# Mutating an antibody Fv against a YCII-related domain protein

The target is a YCII-related domain protein from Bacillota, and the sequence used may be a single domain of it.

Target sequence: MPVQKAPKKHYLLKSQGPRRRDITKEERSIMDAHVAYWTEKMDAGIVLAFGPVHDPSGAYGVAIVEVDDENQVQALIADDPAVKVSLLRTESYPMLAVLPKK

The binder is an antibody Fv, with its heavy and light chains each numbered sequentially.

Starting design: VH: EVQLEQSGAELMKPGASVKISCKATGYTSTIYHIEWIKQRPGHSLEWIGEIRVQIGFAYYNEKVKGKVTFTADASSNTAYMQLSSLTSEDSAVYYCAREHNGIWYWGQGTTLTVSS VL: DIELTQSPATLSVTPGDSVSLSCRASQSVKNYLHWYQQKSHESPRLLIKYANQLVSGIPSRFSGSGSGTDFTLSINSVETEDFGVYFCQQDDKLPMTFGGGTKLDIK

The site on the target comprises loop residues R20 to T24 and A59, helical residues K25, R28, M31, D32, V35 and T39, and P52 on a strand. All structures and binding effects described here are computed, not measured.

Each trial mutates the best design so far, called the parent. Binder residues are labelled heavy or light, and unlabelled residues belong to the target. The starting design has no reliable predicted pose.

## Trial 1

The first mutation is Y to S at position 32 of the light chain, in CDR-L1, where no contacts can yet be assigned. The variant scores below the parent and is dropped. It also lacks a reliable pose, so there is no structural explanation.

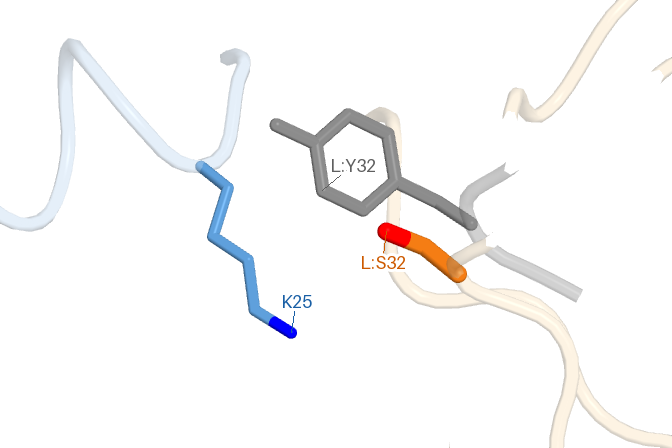
Light Y to S at position 32 near K25, with the old side chain gray, the new one orange and target residues blue. These views use one predicted model apiece and draw its polar contacts as dashes; some don't hold up in repeat predictions, and the text doesn't count them.

## Trial 2

In CDR-L3, the light chain changes from D to W at position 91, again with no known contacts. This is predicted to improve binding, and the variant becomes the parent. A defined pose emerges, in which light W91 packs against K25 and its backbone hydrogen-bonds to R28. The broad indole ring probably offers a good surface for the hydrocarbon stem of the lysine.

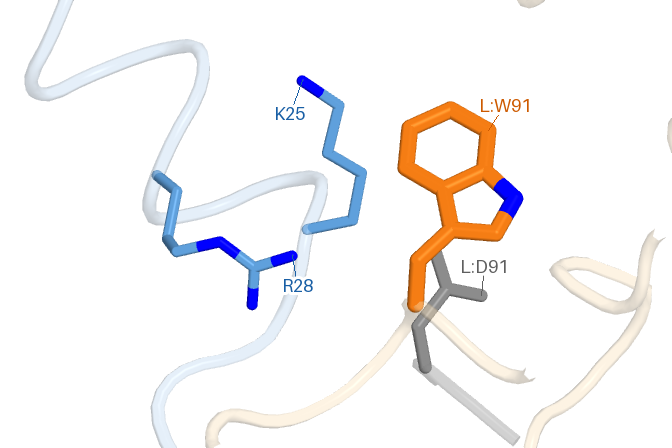
Light D to W at position 91, with K25 and R28.

## Trial 3

Two CDR-L3 mutations come together, D to F at position 92 and L to F at position 94. Light D92 hydrogen-bonds to R28 and the backbone of K25, although it lies near the similarly charged E26. Light L94 packs against R28.

The pair scores below the parent and is discarded. The pose becomes uncertain, perhaps because phenylalanine cannot replace the aspartate's side-chain hydrogen bond, but the two effects cannot be separated here.

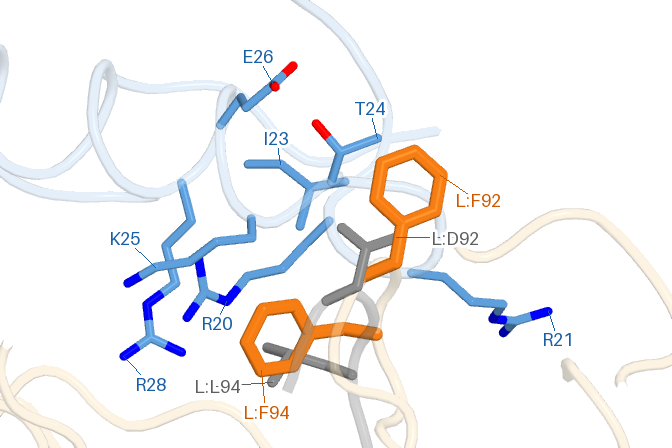
Light D to F at position 92 and L to F at position 94, with R20, R21, I23 to E26 and R28.

## Trial 4

The heavy chain changes from F to K at position 57, in CDR-H2, where the ring rests on F50, G51 and P52. The mutation is predicted to impair binding severely and is not kept. No dependable pose remains, probably because a charged side chain suits this nonpolar patch poorly.

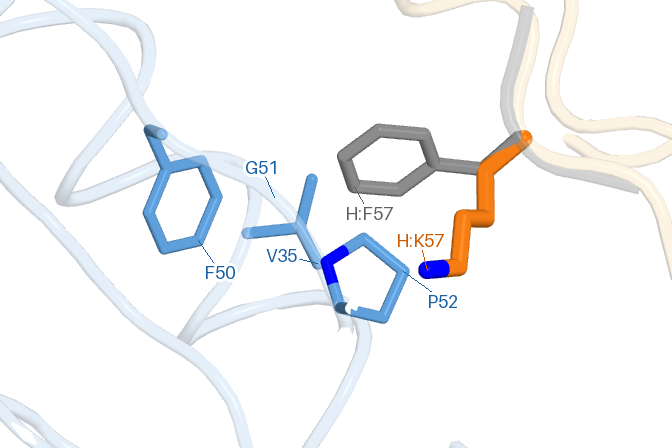
Heavy F to K at position 57, overlaid on the parent's pose, with V35, F50, G51 and P52.

## Trial 5

This trial combines E to N at position 99 of the heavy chain (CDR-H3) with K to I at position 30 of the light chain (CDR-L1). Heavy E99 forms a salt bridge with K25, and light K30 forms one with E26.

Scoring far below the parent, the variant is rejected. It has no settled pose. Removing these complementary charges is the likely cause, though the share of each is unknown.

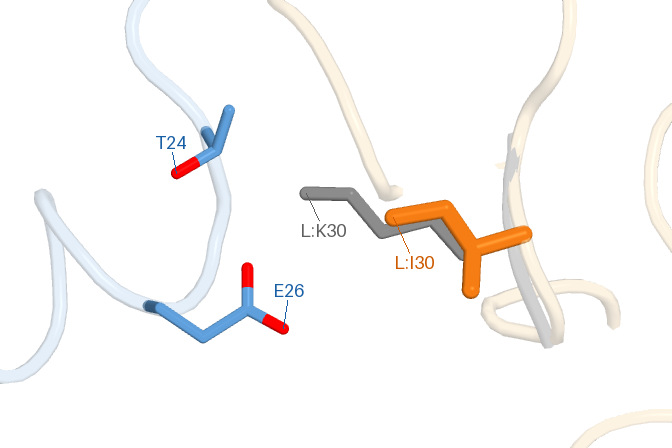
Light K to I at position 30, overlaid on the parent's pose, with T24 and E26.

## Trial 6

Light K93, in CDR-L3, packs against T24, and the mutation is K to R at position 93. The variant scores above the parent and replaces it.

Light R93 keeps the T24 contact while adding a salt bridge to D22 and a hydrogen bond to its backbone. Elsewhere, heavy I31 gains contact with A36. Arginine's branched tip can engage side chain and backbone together, which apparently outweighs repulsion from nearby R20.

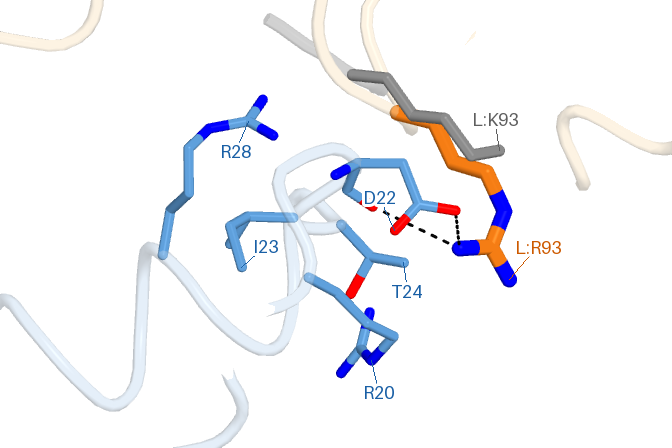
Light K to R at position 93, with R20, D22, I23, T24 and R28.

## Trial 7

Next comes D to P at position 92 of the light chain, where the aspartate hydrogen-bonds to R28 and the K25 backbone. This is predicted to impair binding greatly, so the parent stays. The model no longer places the binder reliably. Proline lacks both a carboxylate and a backbone NH, and it may also distort the loop.

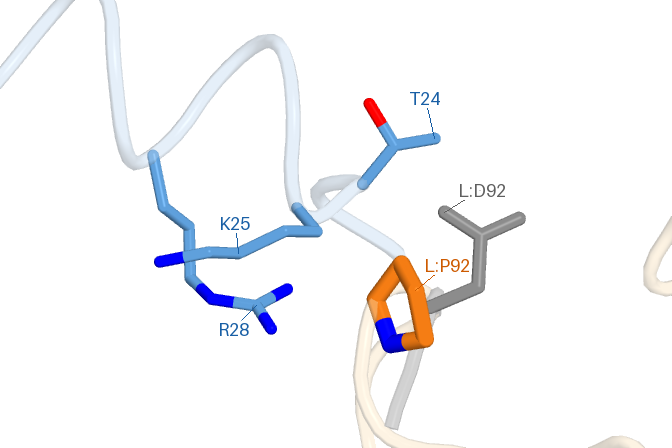
Light D to P at position 92, overlaid on the parent's pose, with T24, K25 and R28.

## Trial 8

The heavy chain receives I to K at position 31 (CDR-H1) and G to L at position 56 (CDR-H2). Heavy I31 packs against V35 and A36, while heavy G56 makes no consistent contact. Together they score far above the parent, and both are carried forward.

Neither new side chain touches the target consistently. Instead, heavy Q54 gains a hydrogen bond to T39, heavy I55 meets P52 and heavy F57 meets A59, while heavy Y59 leaves R28. The benefit may come indirectly from a better-seated CDR-H2, and it cannot be assigned to either mutation alone.

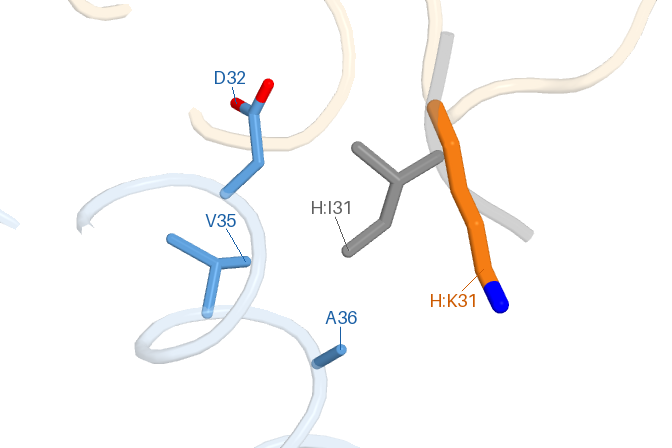
Heavy I to K at position 31, with D32, V35 and A36.

## Trial 9

The light chain takes Y to I at position 32 and D to G at position 92. Light Y32 packs against K25, and light D92 hydrogen-bonds to R28 and the K25 backbone. The combination scores well below the parent and is dropped.

Light I32 still touches K25, but light G92 keeps only the bond between backbones. The heavy Q54–T39, heavy I55–P52 and heavy E99–K25 contacts also vanish, suggesting that the disturbance spreads across the interface.

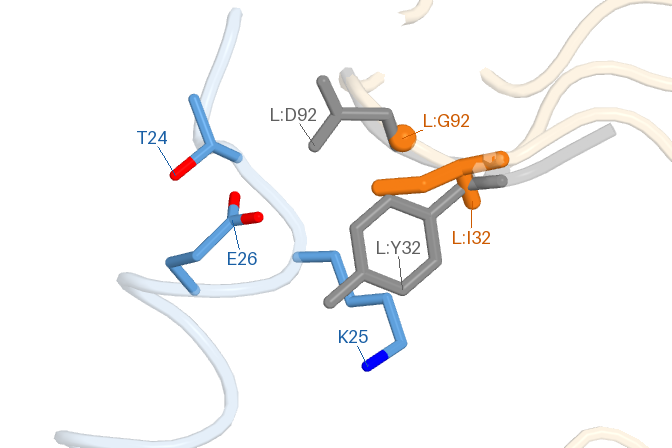
Light Y to I at position 32 and D to G at position 92, with T24, K25 and E26.

## Trial 10

Here the mutation is Y to M at position 32 of the light chain, replacing the ring that lies against K25. It is predicted to impair binding and is set aside. Methionine still packs on K25, and light L94 gains packing with I23, but the light D92 side chain loses its bond to the K25 backbone. Tyrosine may help keep that bond aligned.

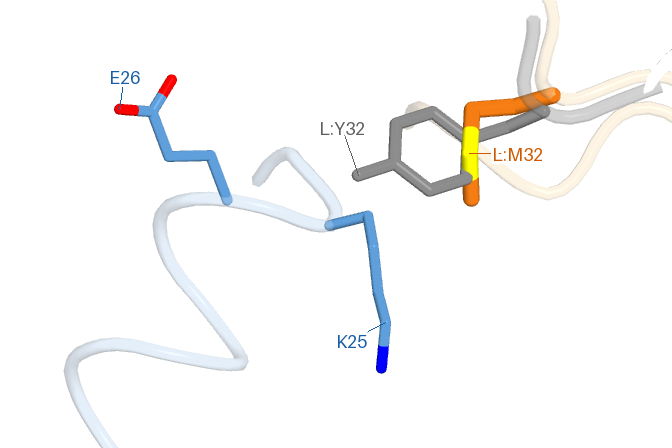
Light Y to M at position 32, with K25 and E26.

## Trial 11

Two heavy-chain mutations fall in CDR-H2, R to N at position 52 and F to Y at position 57. Heavy R52 forms a salt bridge with D32 and hydrogen-bonds to the backbone of R28, despite their shared charge. Heavy F57 packs against P52 and A59.

The variant scores far below the parent, which is retained. Heavy N52 only grazes D32, and heavy Y57 hardly reaches P52. A new salt bridge from heavy E50 to R28 accompanies lost hydrogen bonds from heavy Q54 to T39 and from light D92 to K25 and R28. The shorter, neutral asparagine, the added hydroxyl or both could be responsible.

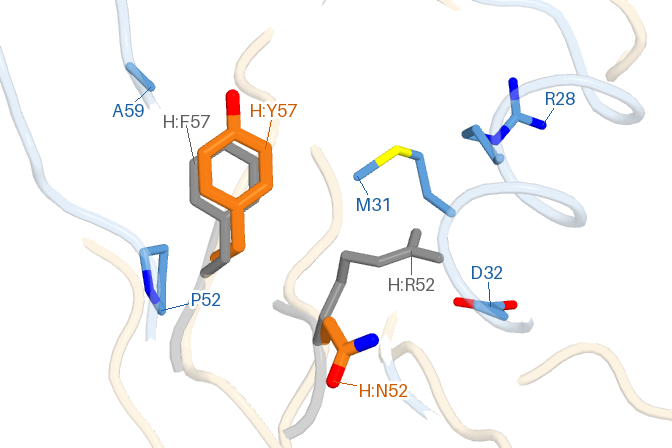
Heavy R to N at position 52 and F to Y at position 57, with R28, M31, D32, P52 and A59.

## Trial 12

The light-chain ring against K25 is enlarged by Y to W at position 32. This is predicted to impair binding sharply and is not adopted. Tryptophan still packs on K25, yet the light D92 side chain again loses its bond to the K25 backbone. An aromatic ring alone seems insufficient, although the contacts do not explain why the penalty exceeds methionine's.

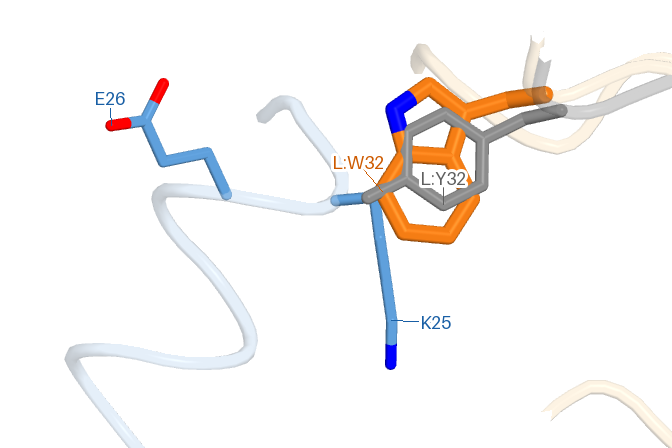
Light Y to W at position 32, with K25 and E26.

## Trial 13

The light chain changes from D to S at position 92, where the aspartate bonds with K25 and R28. The result scores far below the parent and is discarded.

Of those bonds, light S92 retains only the one between its backbone and that of K25. Light Y32 gains packing and a hydrogen bond with E26, while heavy I55 loses P52. Serine is probably too short to stand in for the carboxylate, whose charge may also suit this basic stretch.

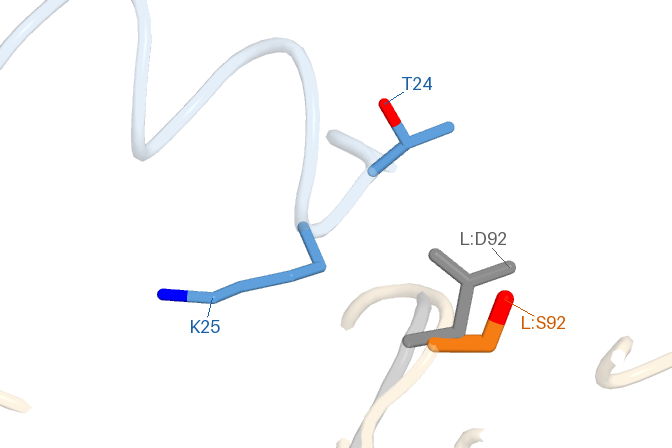
Light D to S at position 92, with T24 and K25.

## Trial 14

The mutation is F to R at position 57 of the heavy chain, on the patch formed by P52 and A59. It is predicted to impair binding heavily, and the parent stands. As with lysine, no reliable pose survives, consistent with a surface that disfavors a positive charge.

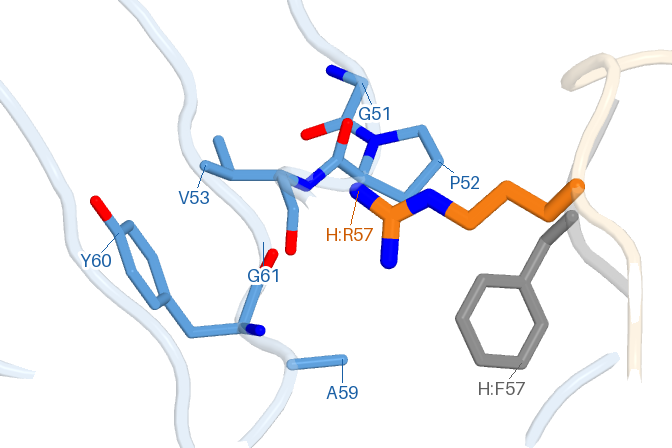
Heavy F to R at position 57, overlaid on the parent's pose, with G51 to V53 and A59 to G61.

## Trial 15

This trial pairs F to M at position 57 of the heavy chain with L to M at position 94 of the light chain. Heavy F57 covers P52 and A59. Light L94 packs against R28 and makes a backbone-to-backbone hydrogen bond with I23.

The pair scores below the parent and is dropped. Light M94 preserves the leucine's contacts, whereas heavy M57 keeps P52 but loses A59. Reduced coverage of that patch is a plausible cause, though neither mutation is tested alone.

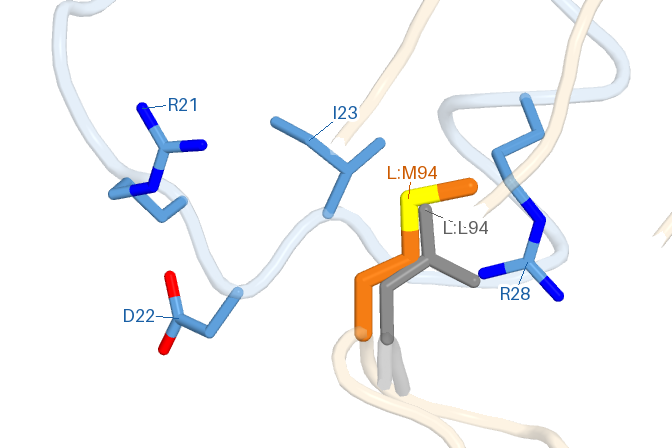
Light L to M at position 94, with R21, D22, I23 and R28.

## Trial 16

The light chain takes L to F at position 94, where leucine contacts R28 and the I23 backbone. The variant scores about level with the parent, which is kept. Light F94 retains both contacts and adds packing against D22, to no clear benefit. This tolerance points to light position 92 as the problem in trial 3, although that trial has a different parent.

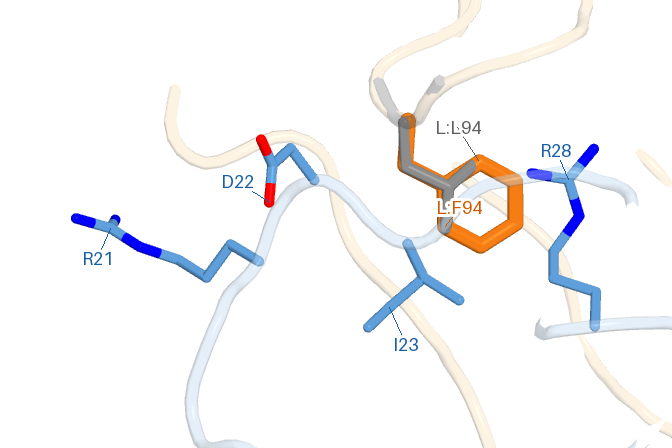
Light L to F at position 94, with R21, D22, I23 and R28.

## The final design

The best design comes from trial 8. It carries D to W at position 91 and K to R at position 93 in the light chain, with I to K at position 31 and G to L at position 56 in the heavy chain. It scores far above the start, and its interface is predicted with confidence.

Final design: VH: EVQLEQSGAELMKPGASVKISCKATGYTSTKYHIEWIKQRPGHSLEWIGEIRVQILFAYYNEKVKGKVTFTADASSNTAYMQLSSLTSEDSAVYYCAREHNGIWYWGQGTTLTVSS VL: DIELTQSPATLSVTPGDSVSLSCRASQSVKNYLHWYQQKSHESPRLLIKYANQLVSGIPSRFSGSGSGTDFTLSINSVETEDFGVYFCQQWDRLPMTFGGGTKLDIK

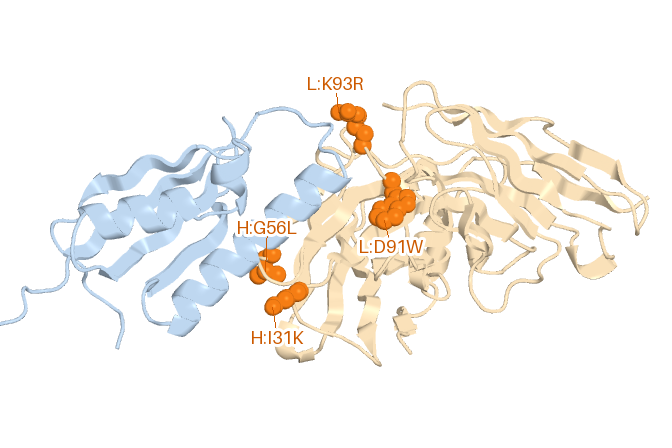
The final complex, with the target pale blue, the binder pale orange and side chains that differ from the start as orange spheres.

## What the predictions favor

Around K25, the predictions favor packing from light W91 and light Y32, with an opposing charge at heavy E99. CDR-L3 follows the target's backbone, with aspartate at light 92 bonding to K25 and R28, and arginine at light 93 pairing with D22. Light 94 accepts either leucine or phenylalanine against R28.

In the heavy chain, the favored arrangement has heavy R52 and heavy H33 engaging D32, and heavy Q54 hydrogen-bonding to T39. Nonpolar heavy I55 and heavy F57 cover V35, P52 and A59. Heavy K31 and heavy L56 are favored as a pair, apparently indirectly.

The predictions argue against a positive charge at heavy 57 and against replacing light D92 or light Y32. Removing the charges at heavy 52, heavy 99 or light 30 also looks risky, although each is tested only alongside another mutation.